The target was superoxide dismutase from Bacillota.

Target sequence: MDKLVAKKYNLVLRGISQRTLEEHYKLYNGYVDKTNEIREKLKTVDRSKANASYSEYRELKLEETYNLDGVKLHELYFENLGGPSGAPDGIIASMIAFDFGSFENWKEDFIACGIASRGWTVLCFDPLDLKLHNYLQDFHNQGVVSRTIPLLVLDTYEHAYFIDYGSDKKSYIEAFMNNIKWEEVNKRVTSWIEMHSF

Starting nanobody, numbered sequentially rather than by an antibody scheme: QWQLVESGGGLVQAGGSLRLSCTASGRPIIGDLMGWYRQTAGNEREWVAFILLRRRTKYADSVKGRFTISRDNAKNTVYLQMNSLKPEDTAVYYCARLRYKGDKPYSVDYWGQGTPVTVSS

Every structure and outcome here was predicted by computer, and none has been tested experimentally.

## Mutant 1: Arg54Ser

Arg54Ser was predicted to be harmful. In the starting nanobody, which served as the first template, this CDR2 arginine rested against the target's Phe198. With serine, the binder could no longer be placed reliably, perhaps because the site favors a long or positively charged side chain. The mutation was dropped.

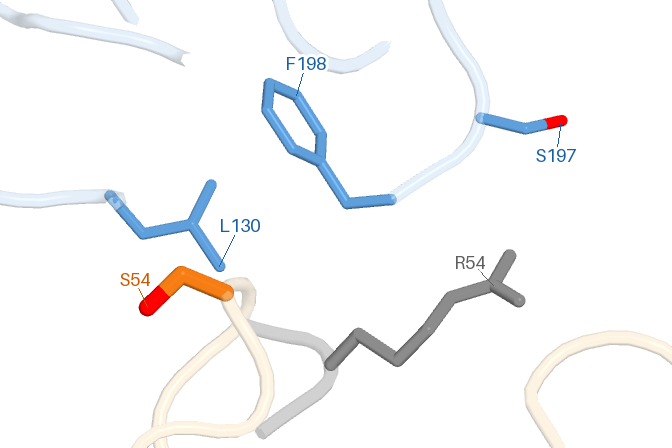
Arg54Ser overlaid on the template's pose near target Leu130, Ser197 and Phe198, with the old side chain in gray, the new one in orange and target residues in blue. The close-ups each come from a single predicted structure, whose polar contacts are dashed; the text goes by what most predictions agree on, which may be fewer bonds.

## Mutant 2: Phe50Trp + Tyr106Val

Phe50Trp + Tyr106Val left predicted affinity about the same. In CDR2, tryptophan lay against target Phe98 as phenylalanine had, while in CDR3, valine gave up tyrosine's contacts with target Ala97 and Phe98. Elsewhere, binder Ile30 reached target Ile193, and binder Arg99 formed a salt bridge with target Asp89. Gains and losses may have cancelled, and the template stayed.

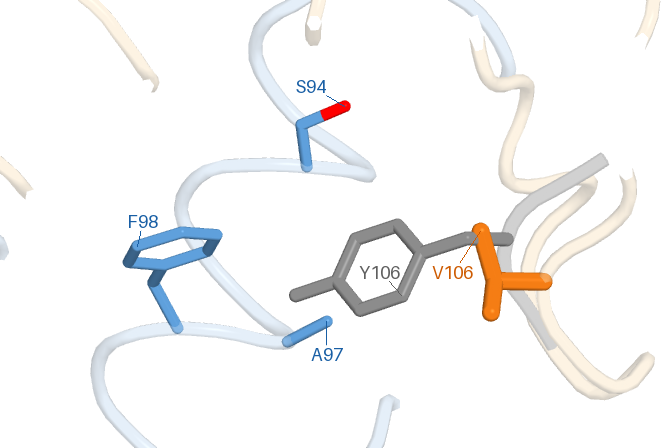
Tyr106Val beside target Ser94, Ala97 and Phe98.

## Mutant 3: Leu52Arg

Predicted affinity was lower with Leu52Arg. This CDR2 leucine had nestled against target Ser94, Met95 and Phe98, and the mutant had no dependable binding pose. Burying a charge against a largely nonpolar patch was probably costly, so leucine remained in the template.

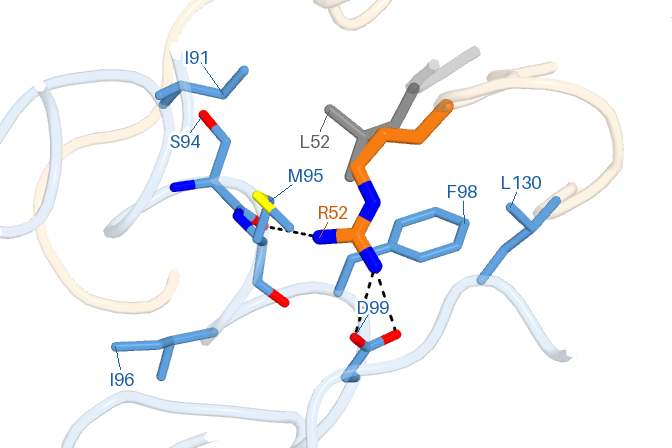
Leu52Arg among target Ile91, Ser94, Met95 and Phe98.

## Mutant 4: Gly31Trp + Leu53Val

Gly31Trp + Leu53Val was predicted to be harmful and was discarded. Gly31 in CDR1 had only grazed target Ile91 and Ile193, whereas Leu53 in CDR2 sat against a hydrophobic cluster of target Phe125, Leu130 and Ile193. No convincing complex emerged for the mutant. Tryptophan may have been too bulky, or valine too short, but the effects could not be separated.

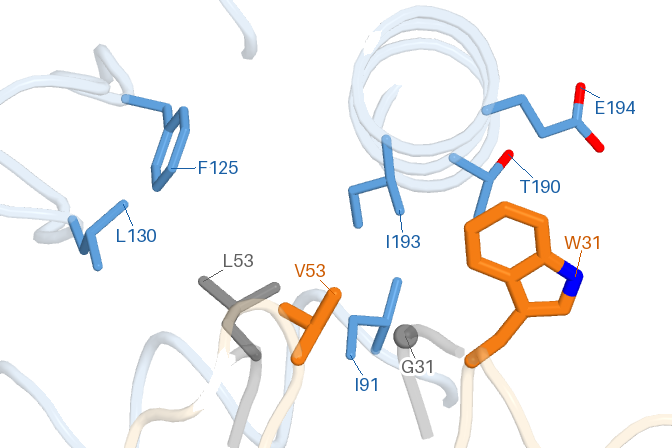
Gly31Trp + Leu53Val with target Ile91, Phe125, Leu130 and Ile193.

## Mutant 5: Gly31Glu + Arg54Tyr + Arg55Ile

Gly31Glu + Arg54Tyr + Arg55Ile lowered predicted affinity. In the template, binder Arg54 met target Phe198, while its CDR2 neighbor Arg55 lay on target Leu130 and hydrogen-bonded to the backbone of Leu128. The mutant, whose placement was uncertain, removed both positive charges and added an acid where glycine had sat near target isoleucines. Any of these changes could have hurt, and none was kept.

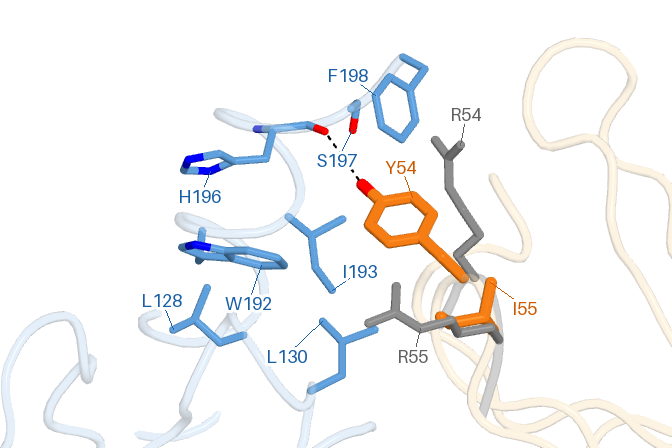
Arg54Tyr + Arg55Ile near target Leu128, Leu130 and Phe198.

## Mutant 6: Leu52Ile

Leu52Ile was predicted to be helpful. Isoleucine preserved the contacts with target Ser94, Met95 and Phe98 and also reached Ile91. It has the same size and nonpolar character as leucine but branches closer to the backbone, so the gain probably came from a closer match in shape. This mutant became the template.

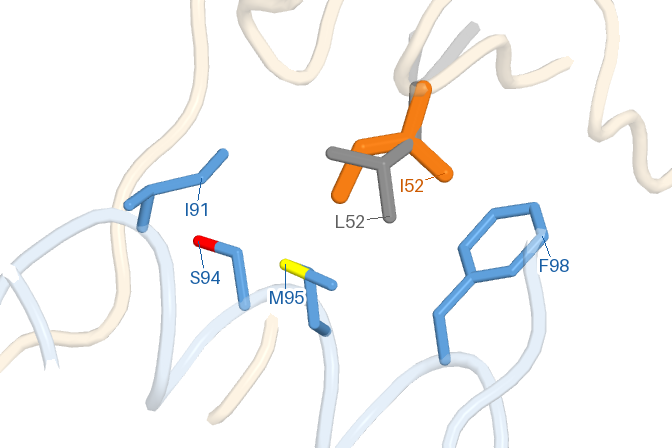
Leu52Ile against target Ile91, Ser94, Met95 and Phe98.

## Mutant 7: Ile52Lys + Thr57Ile

With Ile52Lys + Thr57Ile, predicted affinity was much lower, and the pair was rejected. Binder Ile52 had fitted against target Ile91, Ser94, Met95 and Phe98, while Thr57, also in CDR2, only brushed that phenylalanine. The mutant gave no trustworthy pose. Lysine was the likelier culprit, given how arginine had fared at position 52, although it was not tested alone.

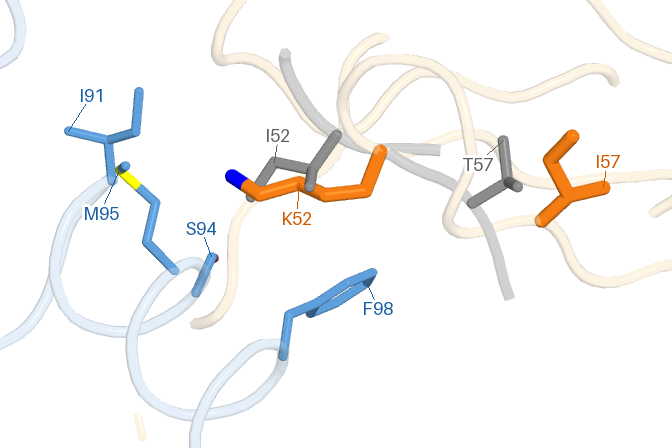
Ile52Lys + Thr57Ile with target Ile91, Ser94, Met95 and Phe98.

## Mutant 8: Ile30Met + Leu33Asn + Lys58Val

Ile30Met + Leu33Asn + Lys58Val was predicted to be very harmful. In CDR1, Ile30 had contacted target Ser197, and Leu33 had covered target Ser94 and Phe98. Lys58 in CDR2 had lain along the same phenylalanine and hydrogen-bonded to its backbone. The mutant could not be positioned with confidence, possibly because the grip on that residue was disturbed from different sides at once. The template was unchanged.

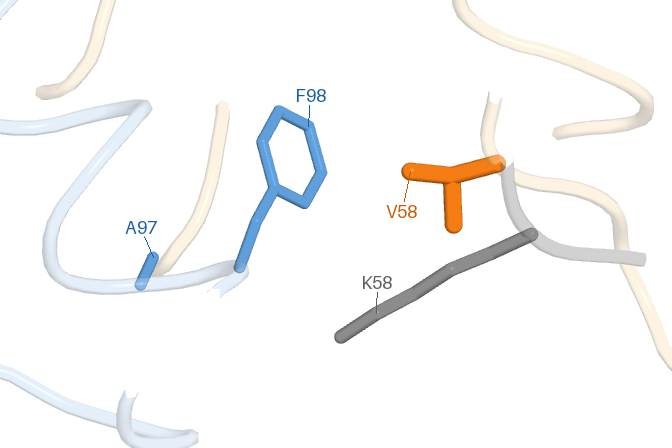
Lys58Val next to target Ala97 and Phe98.

## Mutant 9: Gly31Leu + Arg54Lys + Gly102Val

Predicted affinity was higher with Gly31Leu + Arg54Lys + Gly102Val. Where the glycines had offered little or no contact, binder Leu31 now pressed against target Thr190 and Ile193, and Val102 in CDR3 reached target Ala87. Binder Lys54 skimmed target Leu130, as arginine had in this template. Binder Ile30 also picked up target Ile193, though binder Arg55 lost its hydrogen bond to target Leu128.

Added nonpolar contact was a plausible explanation, but no single mutation could be credited. All three entered the template.

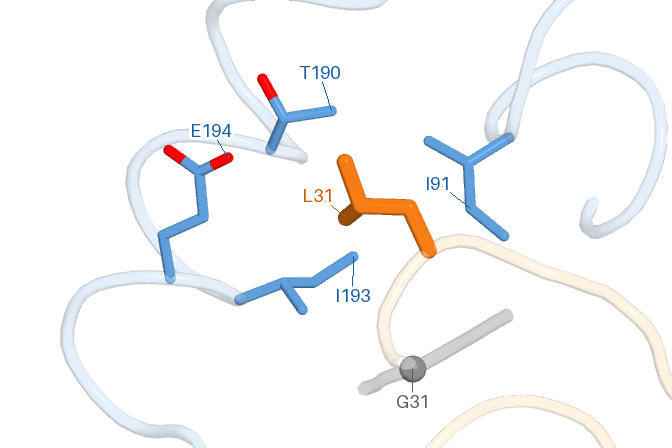
Gly31Leu near target Ile91, Thr190, Ile193 and Glu194.

## Mutant 10: Leu33Val + Val102Ile

Leu33Val + Val102Ile was predicted to be harmful and was set aside. Binder Ile102 met target Ala87 just as valine had, but the shortened residue 33 lost target Phe98 and made only glancing contact with Ser94. That loss may have outweighed gains elsewhere, which included hydrogen bonds from binder Arg55 and Tyr106 to the target backbone at Leu128 and Ser94, respectively.

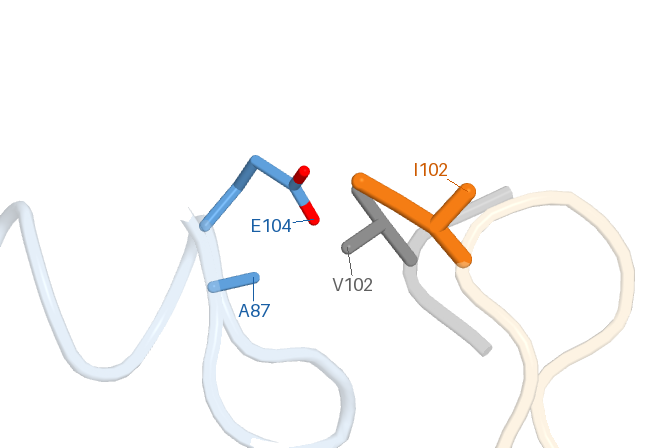
Val102Ile with target Ala87 and Glu104.

## Mutant 11: Leu33His

Leu33His sharply lowered predicted affinity. Leucine had rested on target Phe98, and with histidine no reliable complex was found. A rigid, more polar ring apparently could not replace the aliphatic side chain there. Leucine stayed, and this single mutation suggested that its loss had also contributed to the outcomes of mutants 8 and 10.

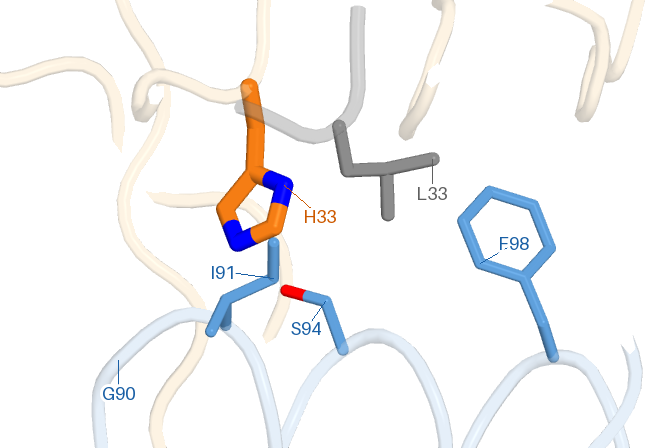
Leu33His beside target Gly90, Ile91, Ser94 and Phe98.

## Mutant 12: Arg55Ile + Val102Pro

Arg55Ile + Val102Pro was predicted to be harmful. Isoleucine maintained arginine's contact with target Leu130, but proline scarcely reached target Ala87, and binder Leu53 lost a contact with target Met95. Proline restricts the backbone and may have reshaped CDR3, though a cost from removing the arginine could not be excluded. Neither mutation was retained.

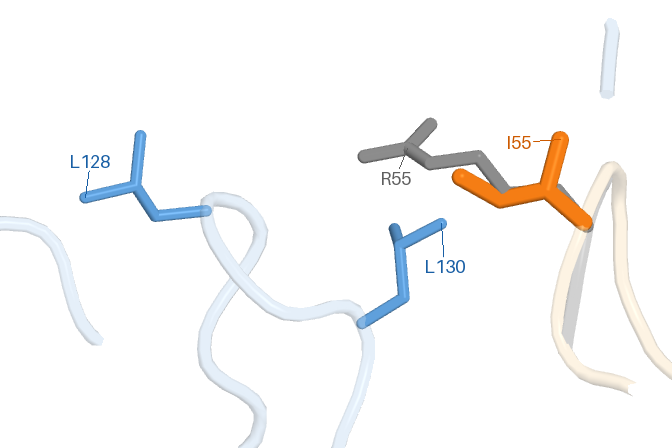
Arg55Ile near target Leu128 and Leu130.

## Mutant 13: Lys58Val

On its own, Lys58Val gave lower predicted affinity. Valine still touched target Phe98, but its side chain could not donate a hydrogen bond to that residue's backbone. Binder Ile52 and Leu53 also lost target Ile91 and Met95, respectively, while binder Leu31 gained target Ile91. The lysine's hydrogen bond may have helped seat CDR2, and the template kept it.

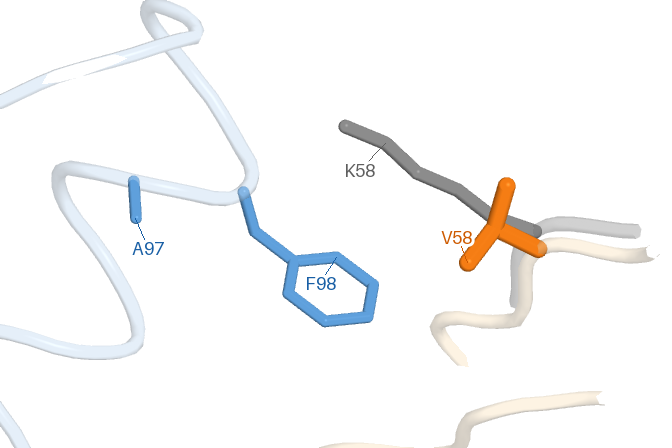
Lys58Val alongside target Ala97 and Phe98.

## Mutant 14: Ile30Lys + Leu98Ile

Ile30Lys + Leu98Ile was predicted to be helpful, and both mutations were carried forward. Binder Ile30 had leaned on target Ile193 and Ser197, whereas lysine only brushed target Ile193, Glu194 and Phe198. The binder's residue 98, in CDR3, had no consistent target contact before or after. A positive charge near the glutamate might have helped, but the contacts did not explain the gain.

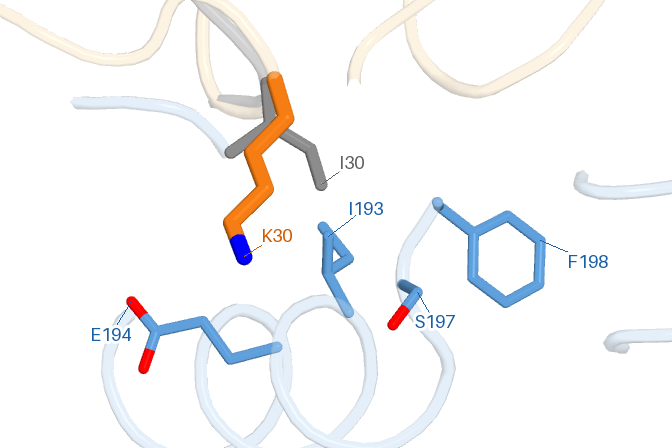
Ile30Lys with target Ile193, Glu194, Ser197 and Phe198.

## Mutant 15: Arg55Thr

Arg55Thr was predicted to be harmless, with no clear benefit. Threonine made lighter contact with target Leu130 than arginine had. Binder Leu31 and Leu53 gained target Ile91 and Phe198, respectively, while binder Ile52 lost target Ile91. Arginine therefore seemed dispensable at position 55, although the template was left as it was.

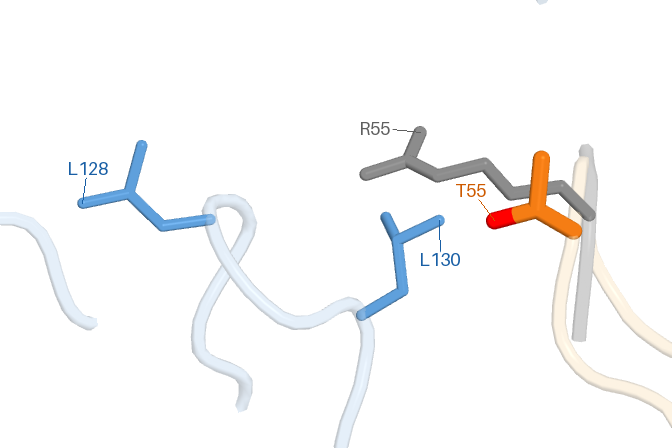
Arg55Thr beside target Leu128 and Leu130.

## Mutant 16: Tyr106Phe

Predicted affinity hardly moved with Tyr106Phe. Tyrosine had only skirted target Ala97 and Phe98, and phenylalanine settled onto the alanine. Binder Tyr100 gained target Phe103, while binder Leu53 lost target Met95. The hydroxyl group appeared to contribute little, and the mutation was not adopted.

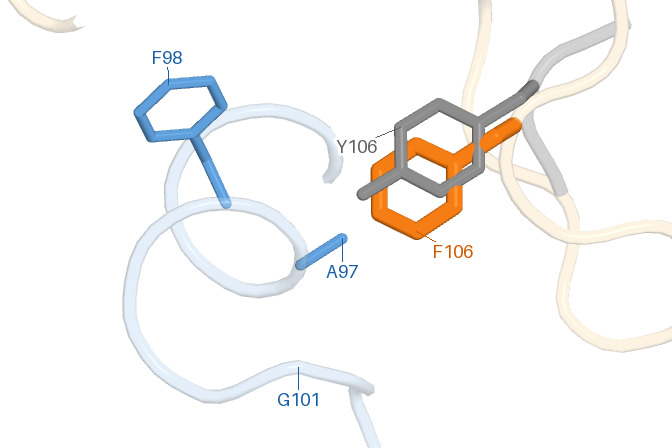
Tyr106Phe near target Ala97, Phe98 and Gly101.

## Mutant 17: Asp32Tyr + Pro105Gly

Asp32Tyr + Pro105Gly raised predicted affinity and became the template. Neither original residue had engaged the target consistently. Afterward, Tyr32 in CDR1 just reached target Ile91, and Gly105 in CDR3 still had no lasting contact.

The firmer gains were nearby: binder Lys30 settled against target Ile193 and Glu194, and the backbone of binder Tyr100 hydrogen-bonded to target Ser94. The pair may have acted indirectly by letting the loops adjust.

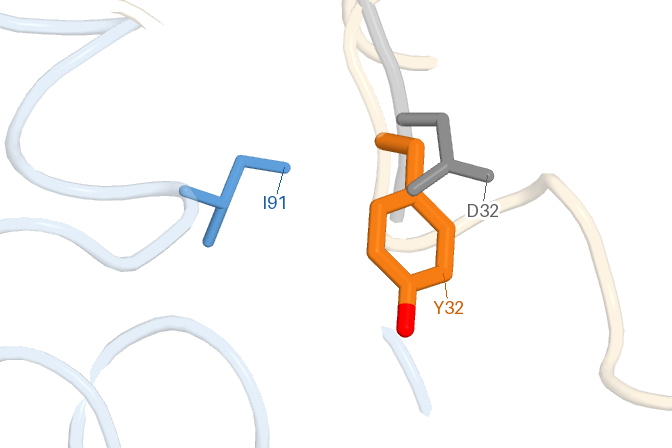
Asp32Tyr next to target Ile91.

## Mutant 18: Thr57Ala

Thr57Ala was predicted to be harmless but brought no advantage, so the template stayed. Both threonine and alanine made only faint contact with target Phe98, which suggested that this side chain did little at the interface.

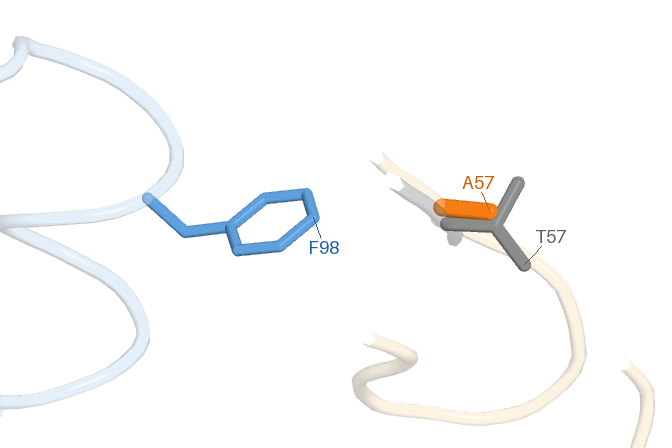
Thr57Ala beside target Phe98.

## The final design

Mutant 17 was the best design overall, with much higher predicted affinity than the starting nanobody. It carried Ile30Lys + Gly31Leu + Asp32Tyr + Leu52Ile + Arg54Lys + Leu98Ile + Gly102Val + Pro105Gly, and its interface was modelled with confidence.

Final sequence: QWQLVESGGGLVQAGGSLRLSCTASGRPIKLYLMGWYRQTAGNEREWVAFIILKRRTKYADSVKGRFTISRDNAKNTVYLQMNSLKPEDTAVYYCARIRYKVDKGYSVDYWGQGTPVTVSS

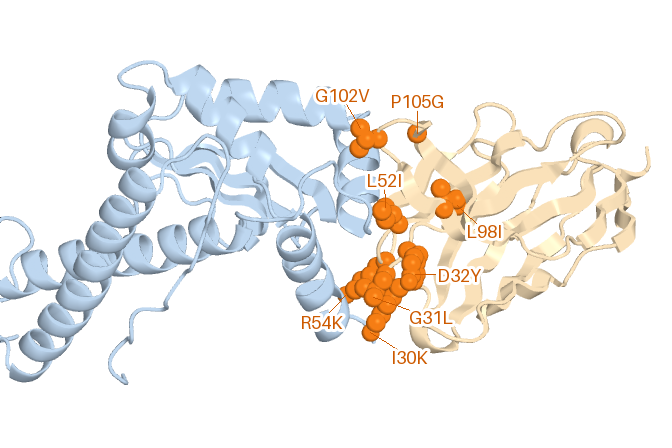
The final complex, with the target in pale blue, the binder in pale orange and side chains that differ from the start as orange spheres.

## What this target wanted

The predictions favored a close hydrophobic fit around target Phe98, supplied by binder Leu33, Phe50 and Ile52, with isoleucine preferred to leucine at 52. Binder Leu53 extended this surface over target Met95, Phe125, Leu130 and Ile193. Long basic side chains added polar contacts: binder Lys58 hydrogen-bonded to the backbone of target Phe98, and binder Arg56 formed a salt bridge with target Asp99 and a hydrogen bond to the backbone of Leu130. Binder Tyr100 covered target Ala93, Ser94 and Ala97. Positions 56 and 100 were never mutated, so their importance rested on contacts alone.

At the edges, the better designs had medium-sized nonpolar residues in place of glycine, with binder Leu31 on target Thr190 and Ile193 and binder Val102 on target Ala87 and Phe103. These arrived in combination, as did binder Lys30 beside target Glu194, so their individual value remained uncertain. Binder positions 55, 57 and 106 tolerated threonine, alanine and phenylalanine, respectively.

The predictions argued against a positive charge at binder position 52, a shorter or polar residue at 33, serine at 54, and giving up the hydrogen-bonding lysine at 58.